# A nanobody against an AbiEii/AbiGii toxin family protein

A tryptophan near the target's C terminus is the most distinctive residue of this largely helical site, offering a broad aromatic face to pack against. The target is a nucleotidyl transferase of the AbiEii/AbiGii toxin family, from Xanthomonadaceae.

Target sequence: MLALTPEQHALLKLPDPFGFLPKLAAEIRRDLPREVSHLNDQQLLAEVQRSYDHAAFELKLTRLPTLVKWVKFDVVSGGKLRQEPAVDLAIRNAPNPNLAAEDMLASAIAQSYWED

Starting nanobody: QVQLVETGGGLVQPGGSLRLSCTASGYPIDEYDENWVRQAPGKGLEWLSGIKRGTDRTYYVDSVKGRFTISRDNAKNTLYLQMNSLQPDDTAVYFCARSNKLGKINFLVYWGQGTQVTVSS

Backbone model:
Amino acid sequence: MLALTPEQHALLKLPDPFGFLPKLAAEIRRDLPREVSHLNDQQLLAEVQRSYDHAAFELKLTRLPTLVKWVKFDVVSGGKLRQEPAVDLAIRNAPNPNLAAEDMLASAIAQSYWED
Amino acid sequence: QVQLVETGGGLVQPGGSLRLSCTASGYPIDEYDENWVRQAPGKGLEWLSGIKRGTDRTYYVDSVKGRFTISRDNAKNTLYLQMNSLQPDDTAVYFCARSNKLGKINFLVYWGQGTQVTVSS
């Protein structure tokens, strides 16, 4: 009789990236077409994958709403969000990485009301 | 290295006033947009006010407009938040934060440690 390992149980909790990430890429294209107009569909999916992998496996984000929100902001930033050392350090060193990421992303939403 | 340090928090009675200070190190305070943000117990972050780099243009969320005033003293490299008519709902940890533009989006990238403001009878 085959018993599941703790790692296999943990993997069952994560979203299936083959079905999930293409849908997220399509959602970004639908809702934010100007922001990603420089990327064809293959390039967009690759950026979504890179952003998700960094968030899930480097920053250890585990909440799906947080991961979705992170990927949207990072892809629209042209990958600059995940590449900023001060951002990366703030999340890695936080006692709660999901909360730290949510706080960083919330700051961007608040500032969207500033008019230049 | 960039550092922001808040001071001036404390206990105040309803209707009272406090002035918070945020001293910047590692960069001139007027080179970036600067912000005040608060977090009430058990709640998320609430952006309150900002001051535009290199200008006197200021911005406020509606709930604090008329009661709070953001200002900047470039000679002291210090950001201020004057808070008047304080009420219990203003109880929170208050942070200053510097905006950095990452791609097309501004994020609050550098934060101070926060200062506690408690409004209670």
């Amino acid at each position: 009789m085959l018993a599941l390992t703790p790692e296999q149980h943990a993997l069952l909790k994560l979203p299936d990236p083959f079905g999930f990430l293409p849908k997220l890429a399509a959602e970004i294209r639908r809702d934010l077409p100007r922001e990603v107009s420089h990327l064809n569909d293959q390039q967009l999916l690759a950026e979504v994958q890179r952003s998700y992998d960094h968030a899930a496996f480097e920053l250890k984000l585990t909440r799906l709403p947080t991961l979705v929100k992170w990927v949207k902001f990072d892809v629209v930033s042209g990958g600059k969000l995940r590449q900023e050392p001060a951002v990366d350090l703030a999340i890695r060193n936080a006692p709660n990485p999901n909360l730290a990421a949510e706080d960083m992303l919330a700051s961007a939403i608040a500032q969207s009301y500033w008019e230049d | 290295q960039v550092q922001l340090v808040e001071t001036g928090g404390g206990l105040v009675q309803p209707g009272g006033s406090l002035r918070l200070s945020c001293t910047a190190s590692g960069y001139p305070i007027d080179e970036y947009d600067e912000n005040w943000v608060r977090q009430a117990p058990g709640k998320g972050l609430e952006w309150l006010s900002g001051i535009k780099r290199g200008t006197d243009r200021t911005y406020y969320v509606d709930s604090v407009k008329g009661r709070f005033t953001i200002s900047r003293d470039n000679a002291k490299n210090t950001l201020y938040l004057q808070m008047n008519s304080l009420q219990p709902d203003d109880t929170a940890v208050y942070f200053c934060a510097r905006s950095n533009k990452l791609g097309k989006i501004n994020f609050l990238v550098y934060w101070g440690q926060g200062t506690q403001v408690t409004v209670s009878s």

All structures and binding effects here were computed rather than measured. Numbering runs sequentially along each chain, without an antibody scheme. Mutated residues are always the nanobody's and their contact partners the target's; the parent is the best design so far.

## Round 1

Arg53Gly in CDR2 came with Asn106Leu and Leu108Asp in CDR3. Arg53 had no stable partner, Asn106 and Leu108 made backbone hydrogen bonds to Gln111 and Ser107 respectively, and both lay against Gln111. Predicted affinity fell steeply, and the nanobody could not be placed reliably. Burying a carboxylate at 108 may have contributed.

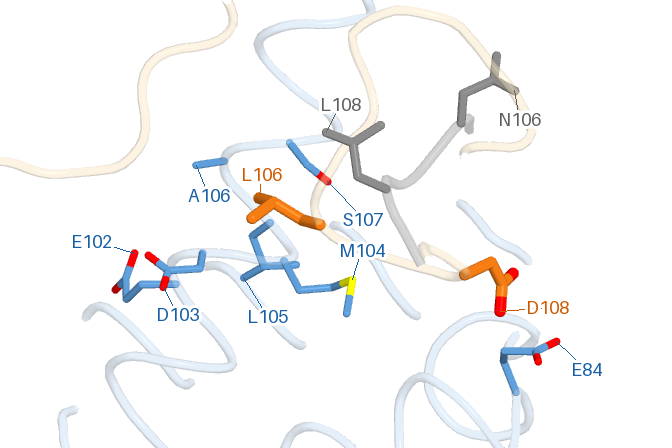
Asn106Leu and Leu108Asp overlaid on the parent's pose near target Asp103, Met104 and Ser107, with old side chains gray, new ones orange and target residues blue. These views use one predicted model apiece and draw its polar contacts as dashes; the discussion ignores those that don't recur across predictions.

## Round 2

The mutations were Arg57Lys, Leu102Phe and Tyr110Arg. Arg57 grazed Glu115 and Asp116, Leu102 nestled against Lys80, Leu81 and Glu84, and Tyr110 covered Ala86. Computed binding went far down, leaving no dependable pose to apportion the damage.

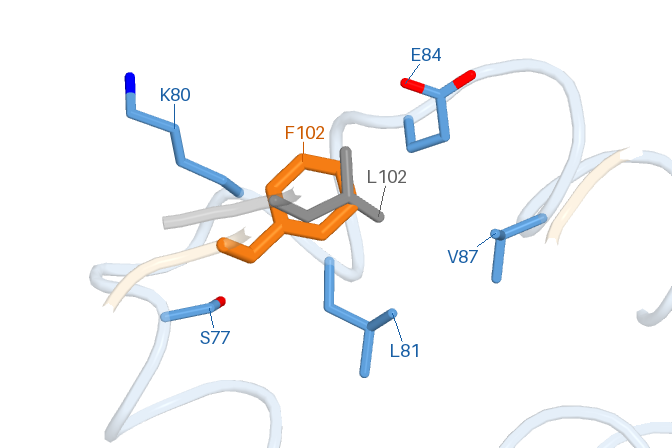
Leu102Phe beside target Lys80, Leu81 and Glu84.

## Round 3

Leu102Gly alone removed the side chain facing Lys80, Leu81 and Glu84. This was predicted to diminish binding greatly. No convincing pose remained, suggesting that the leucine anchored CDR3.

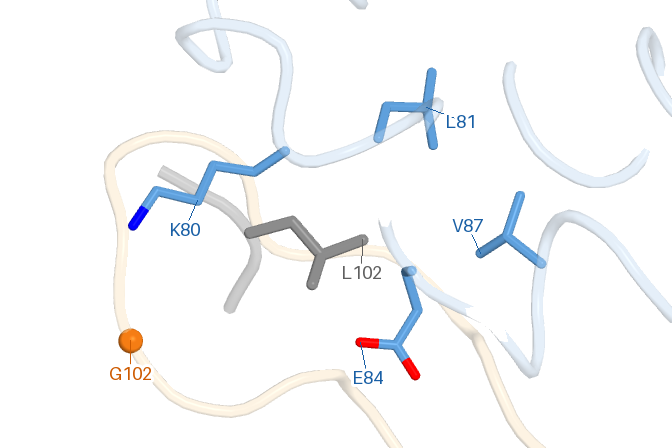
Leu102Gly overlaid on the parent's pose, with target Lys80, Leu81 and Glu84.

## Round 4

Tyr59Lys replaced a CDR2 ring lying on Trp114, and Ile105Leu reshaped a CDR3 contact with Phe73 and Val76. Predicted affinity rose, and this became the parent. Lys59 kept the packing and hydrogen-bonded to the Trp114 backbone, while Leu105 retained both partners; nanobody Asn35 lost its Trp114 contact. The hydrogen bond may have helped, but neither mutation was tested alone.

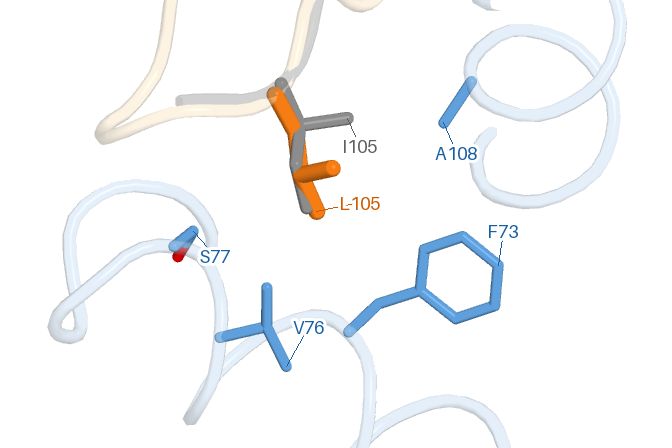
Ile105Leu beside target Phe73 and Val76.

## Round 5

Ser99Arg, Gly103Ser and Leu105Gln all lay in CDR3. Ser99 hydrogen-bonded to Gln111, Gly103 brushed Ser77 and Lys80, and Leu105 met Phe73 and Val76. Predicted affinity decreased sharply, with no reliable placement. Crowding by arginine or a polar amide on the hydrophobic patch could account for it.

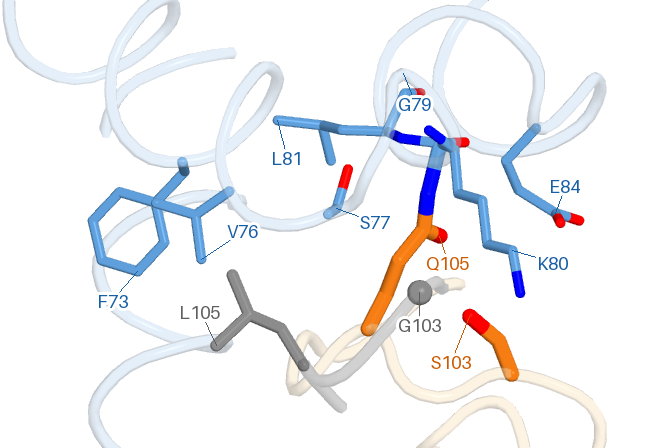
Leu105Gln and Gly103Ser with target Phe73, Val76, Ser77 and Lys80.

## Round 6

Ile51Met altered a residue just reaching Trp114, and Val109Leu enlarged one resting on Val87. Computed binding went down. Met51 stayed marginal, while Leu109 added Glu84 and Met104, but nanobody Tyr110 lost Ala86. The extra bulk may have displaced its neighbour.

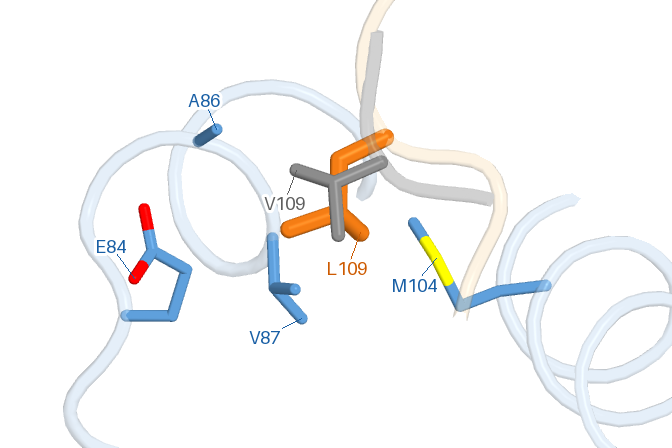
Val109Leu among target Glu84, Ala86, Val87 and Met104.

## Round 7

Ser99Ala removed the hydroxyl from a residue hydrogen-bonded to Gln111. It was predicted to boost binding and was carried forward. Ala99 packed against Gln111, and nanobody Val109 picked up Ala86. Perhaps the hydrogen bond had not repaid the cost of stripping water from the hydroxyl.

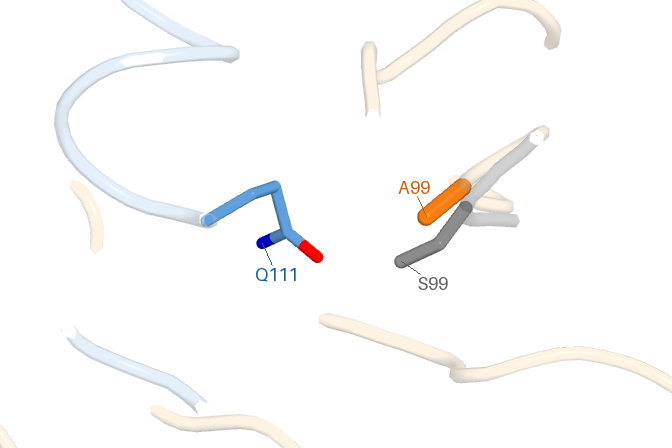
Ser99Ala beside target Gln111.

## Round 8

Asp33Asn, Arg57His and Lys104Pro spanned all three CDRs. Asp33 skimmed Gln111, Arg57 skimmed Trp114 through Asp116, and Lys104 had no lasting contact. Predicted affinity increased, giving a new parent. His57 settled on Trp114 and Pro104 on Val76 and Ser77, while Asn33 remained peripheral. Proline may also have stiffened the loop, though the credit cannot be divided.

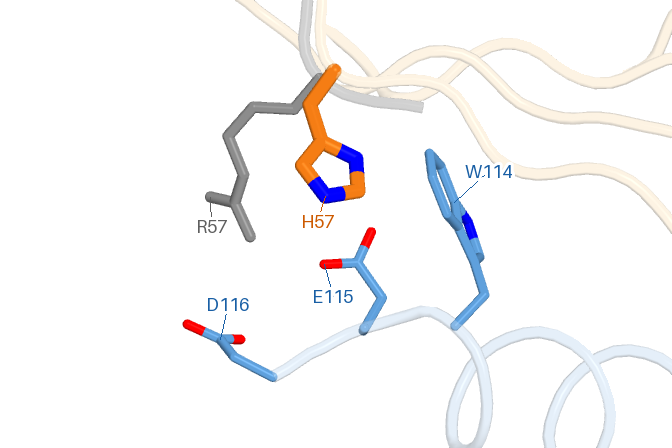
Arg57His near target Trp114, Glu115 and Asp116.

## Round 9

Next came Asn33Glu, Pro104Tyr and Leu108Tyr. Asn33 lightly touched Gln111 and Trp114, Pro104 met Val76 and Ser77, and Leu108 lay on Ser107 and Gln111. Predicted affinity fell a long way. No trustworthy pose emerged; possibly the tyrosines were too large to fit against the helices.

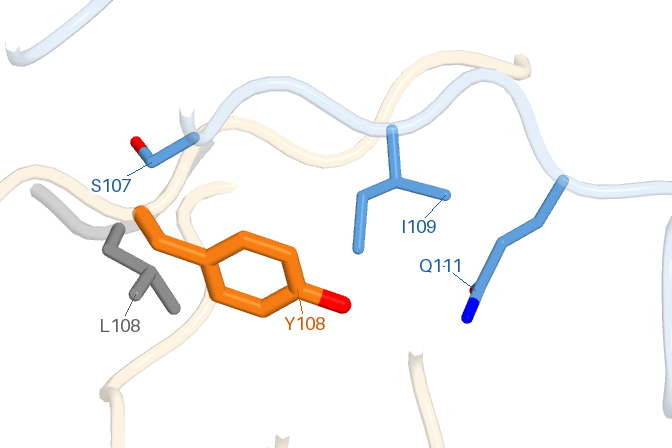
Leu108Tyr with target Ser107, Ile109 and Gln111.

## Round 10

Arg53Gly was tried alone, at a position without a steady partner. Computed binding went up, and the mutation joined the parent. Gly53 had no partner either, so contacts do not explain the gain. In hindsight, the CDR3 mutations probably caused the loss in round 1, although that parent differed.

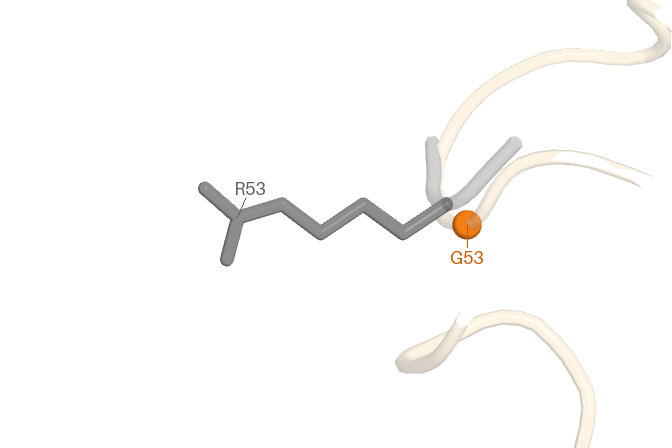
Arg53Gly, with no target residue near enough to draw.

## Round 11

Lys52Trp put an indole where lysine had leaned on Trp114. A large decrease in predicted affinity followed, without a credible pose. A flexible chain probably fitted beside the target's tryptophan where a rigid double ring could not.

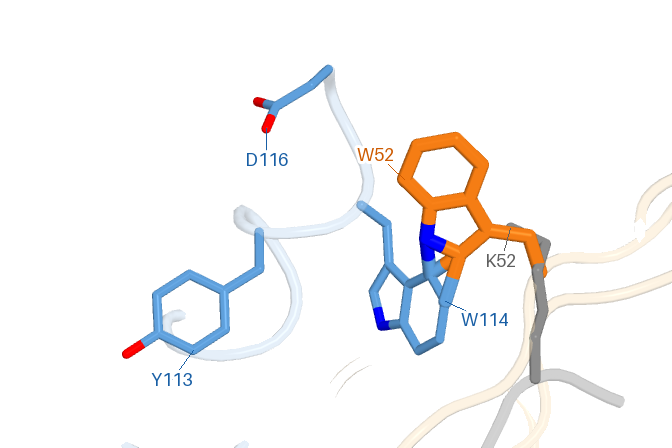
Lys52Trp near target Tyr113, Trp114 and Asp116.

## Round 12

Asn33Leu and Ile51Arg changed residues at the fringe of Trp114, and Pro104Asp replaced a contact with Val76. Together they were predicted to diminish binding severely. Leu33 gained packing on Trp114, but Arg51 and Asp104 found no stable partners, and nanobody Ala99 lost Gln111. Aspartate likely made a poor neighbour for valine.

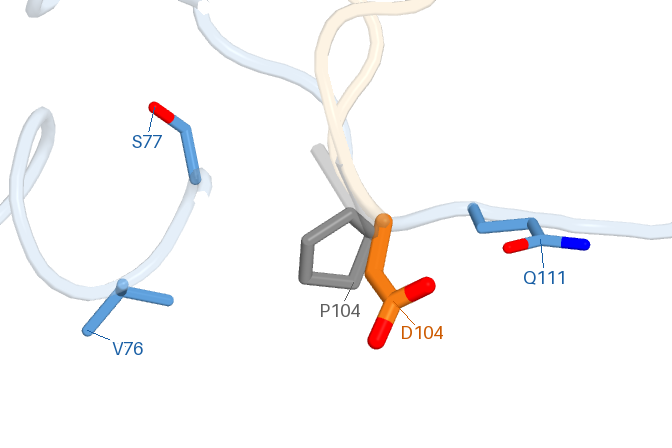
Pro104Asp with target Val76, Ser77 and Gln111.

## Round 13

Leu102Pro and Gly103Ser altered the leucine on Lys80, Leu81 and Glu84 and the glycine bordering Ser77 and Lys80. Computed binding went down heavily, and the pose became uncertain. Both mutations restrict the backbone, so loop distortion may have compounded the loss of leucine.

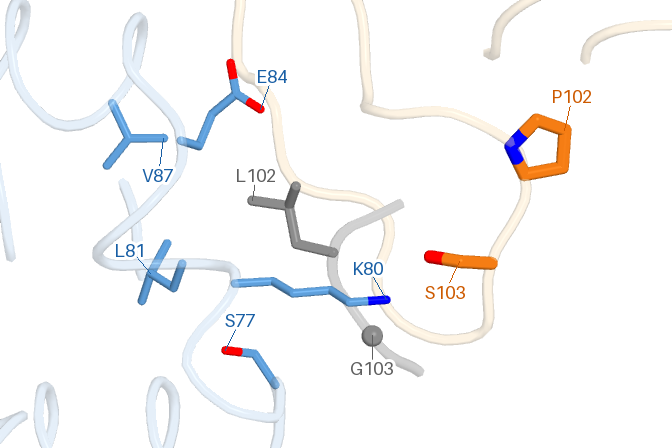
Leu102Pro and Gly103Ser overlaid on the parent's pose near target Ser77, Lys80 and Leu81.

## Round 14

Thr55Ser accompanied Lys59Tyr and Leu102Phe. Thr55 had no regular contact, and Leu102 had its usual three partners. Lys59 by now lay along Tyr113 and Trp114, hydrogen-bonded to the Tyr113 backbone and formed a salt bridge with Asp116. Predicted affinity fell sharply. Tyr59 kept only Trp114, and Phe102 missed Leu81. Nanobody Asn33 and Trp47 gained packing on Trp114 as His57 lost it. The missing polar bonds and altered fit at 102 may both have mattered.

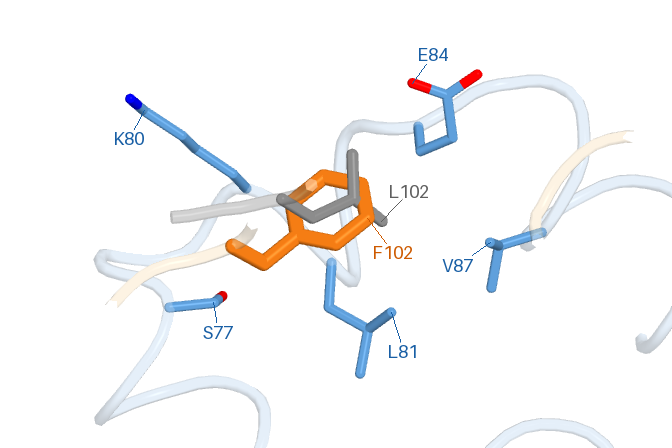
Leu102Phe with target Lys80, Leu81 and Glu84.

## Round 15

Leu102Tyr added bulk against Lys80, Leu81 and Glu84, and Val109Leu did so against Val87. Predicted affinity decreased greatly, with no well-defined pose. Both positions bordered Glu84, so crowding was plausible.

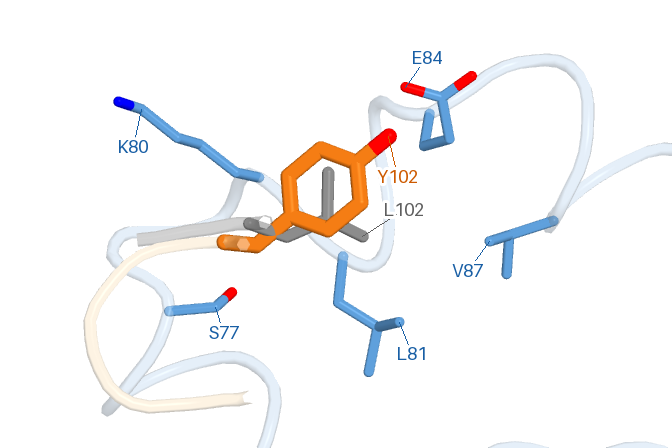
Leu102Tyr overlaid on the parent's pose near target Leu81, Glu84 and Val87.

## Round 16

Leu102Gly was paired with Pro104Arg, changing the contacts with Lys80, Leu81 and Glu84 and with Val76. Computed binding went far down, and no placement was secure. Arginine apparently could not compensate for the missing leucine.

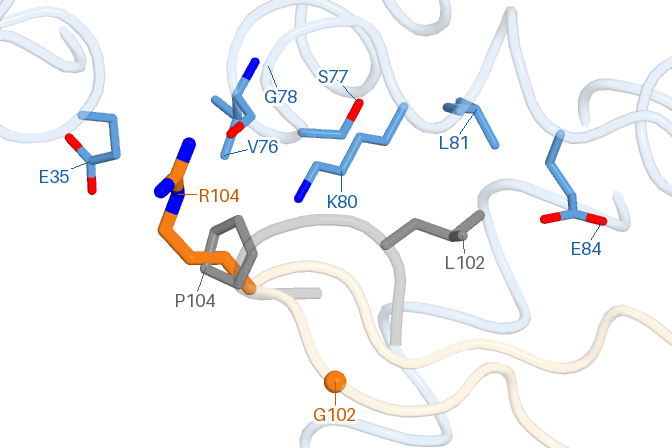
Pro104Arg and Leu102Gly overlaid on the parent's pose near target Val76, Lys80 and Leu81.

## Round 17

Leu102Tyr alone offered an aromatic ring to Lys80, Leu81 and Glu84. Predicted affinity fell steeply, again without a reliable pose. Taken with the glycine result, this suggested a patch selective for leucine's size and shape.

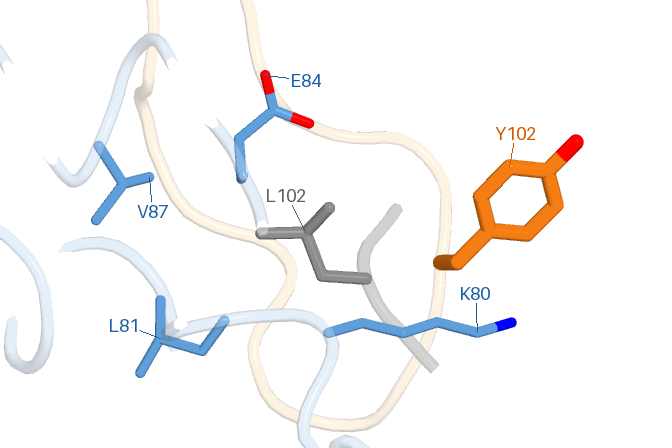
Leu102Tyr overlaid on the parent's pose, with target Lys80, Leu81 and Glu84.

## Round 18

Asn33Pro changed a residue grazing Gln111 and Trp114, and Asn106Asp charged one resting on Gln111. The pair was predicted to diminish binding substantially. Pro33 stayed peripheral, while Asp106 hydrogen-bonded to Trp114 and, backbone to backbone, to Ile109. Nearby CDR3 residues found new partners, but nanobody Asn35, Leu45 and Trp47 lost contacts, suggesting a shifted, less favourable pose.

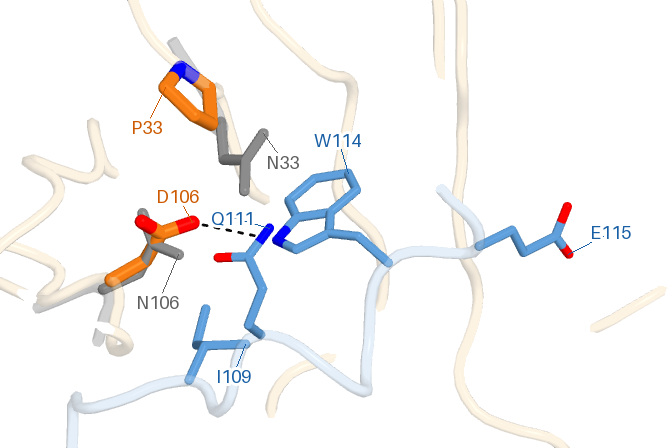
Asn106Asp and Asn33Pro with target Ile109, Gln111 and Trp114.

## What the target wants

The best design came from round 10, with predicted affinity far above the start and a confidently modelled interface. It carried Asp33Asn, Arg53Gly, Arg57His, Tyr59Lys, Ser99Ala, Lys104Pro and Ile105Leu.

Final nanobody: QVQLVETGGGLVQPGGSLRLSCTASGYPIDEYNENWVRQAPGKGLEWLSGIKGGTDHTKYVDSVKGRFTISRDNAKNTLYLQMNSLQPDDTAVYFCARANKLGPLNFLVYWGQGTQVTVSS

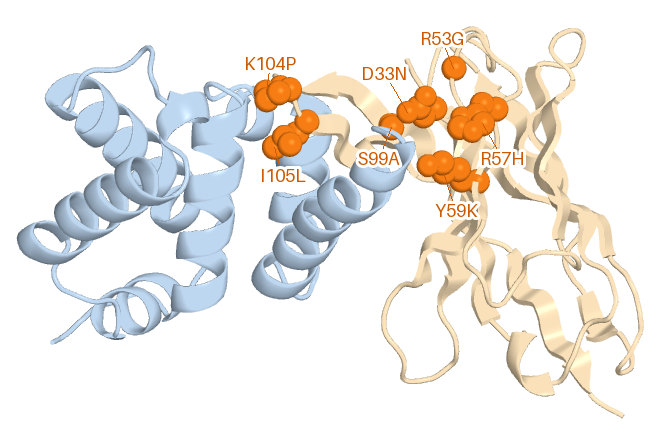
The final complex, with the target pale blue, the nanobody pale orange and side chains differing from the start as orange spheres.

The predictions favoured a closely fitted, hydrophobic CDR3: Leu102 against the target's Lys80, Leu81 and Glu84, and Pro104, Leu105 and Phe107 over the patch around its Phe73 and Val76. Target Gln111 suited small, nonpolar Ala99, flanked by nanobody Asn106 and Leu108, with a hydrogen bond from Asn35. Around target Trp114, the favoured set was Lys52, His57 and Lys59, the last also reaching target Asp116.

The predictions argued most clearly against replacing Leu102 or putting tryptophan at 52. Less certainly, because those mutations came in groups, they disfavoured charge or extra bulk at 99, 104, 106 and 108, a polar residue at 105 and a larger one at 109.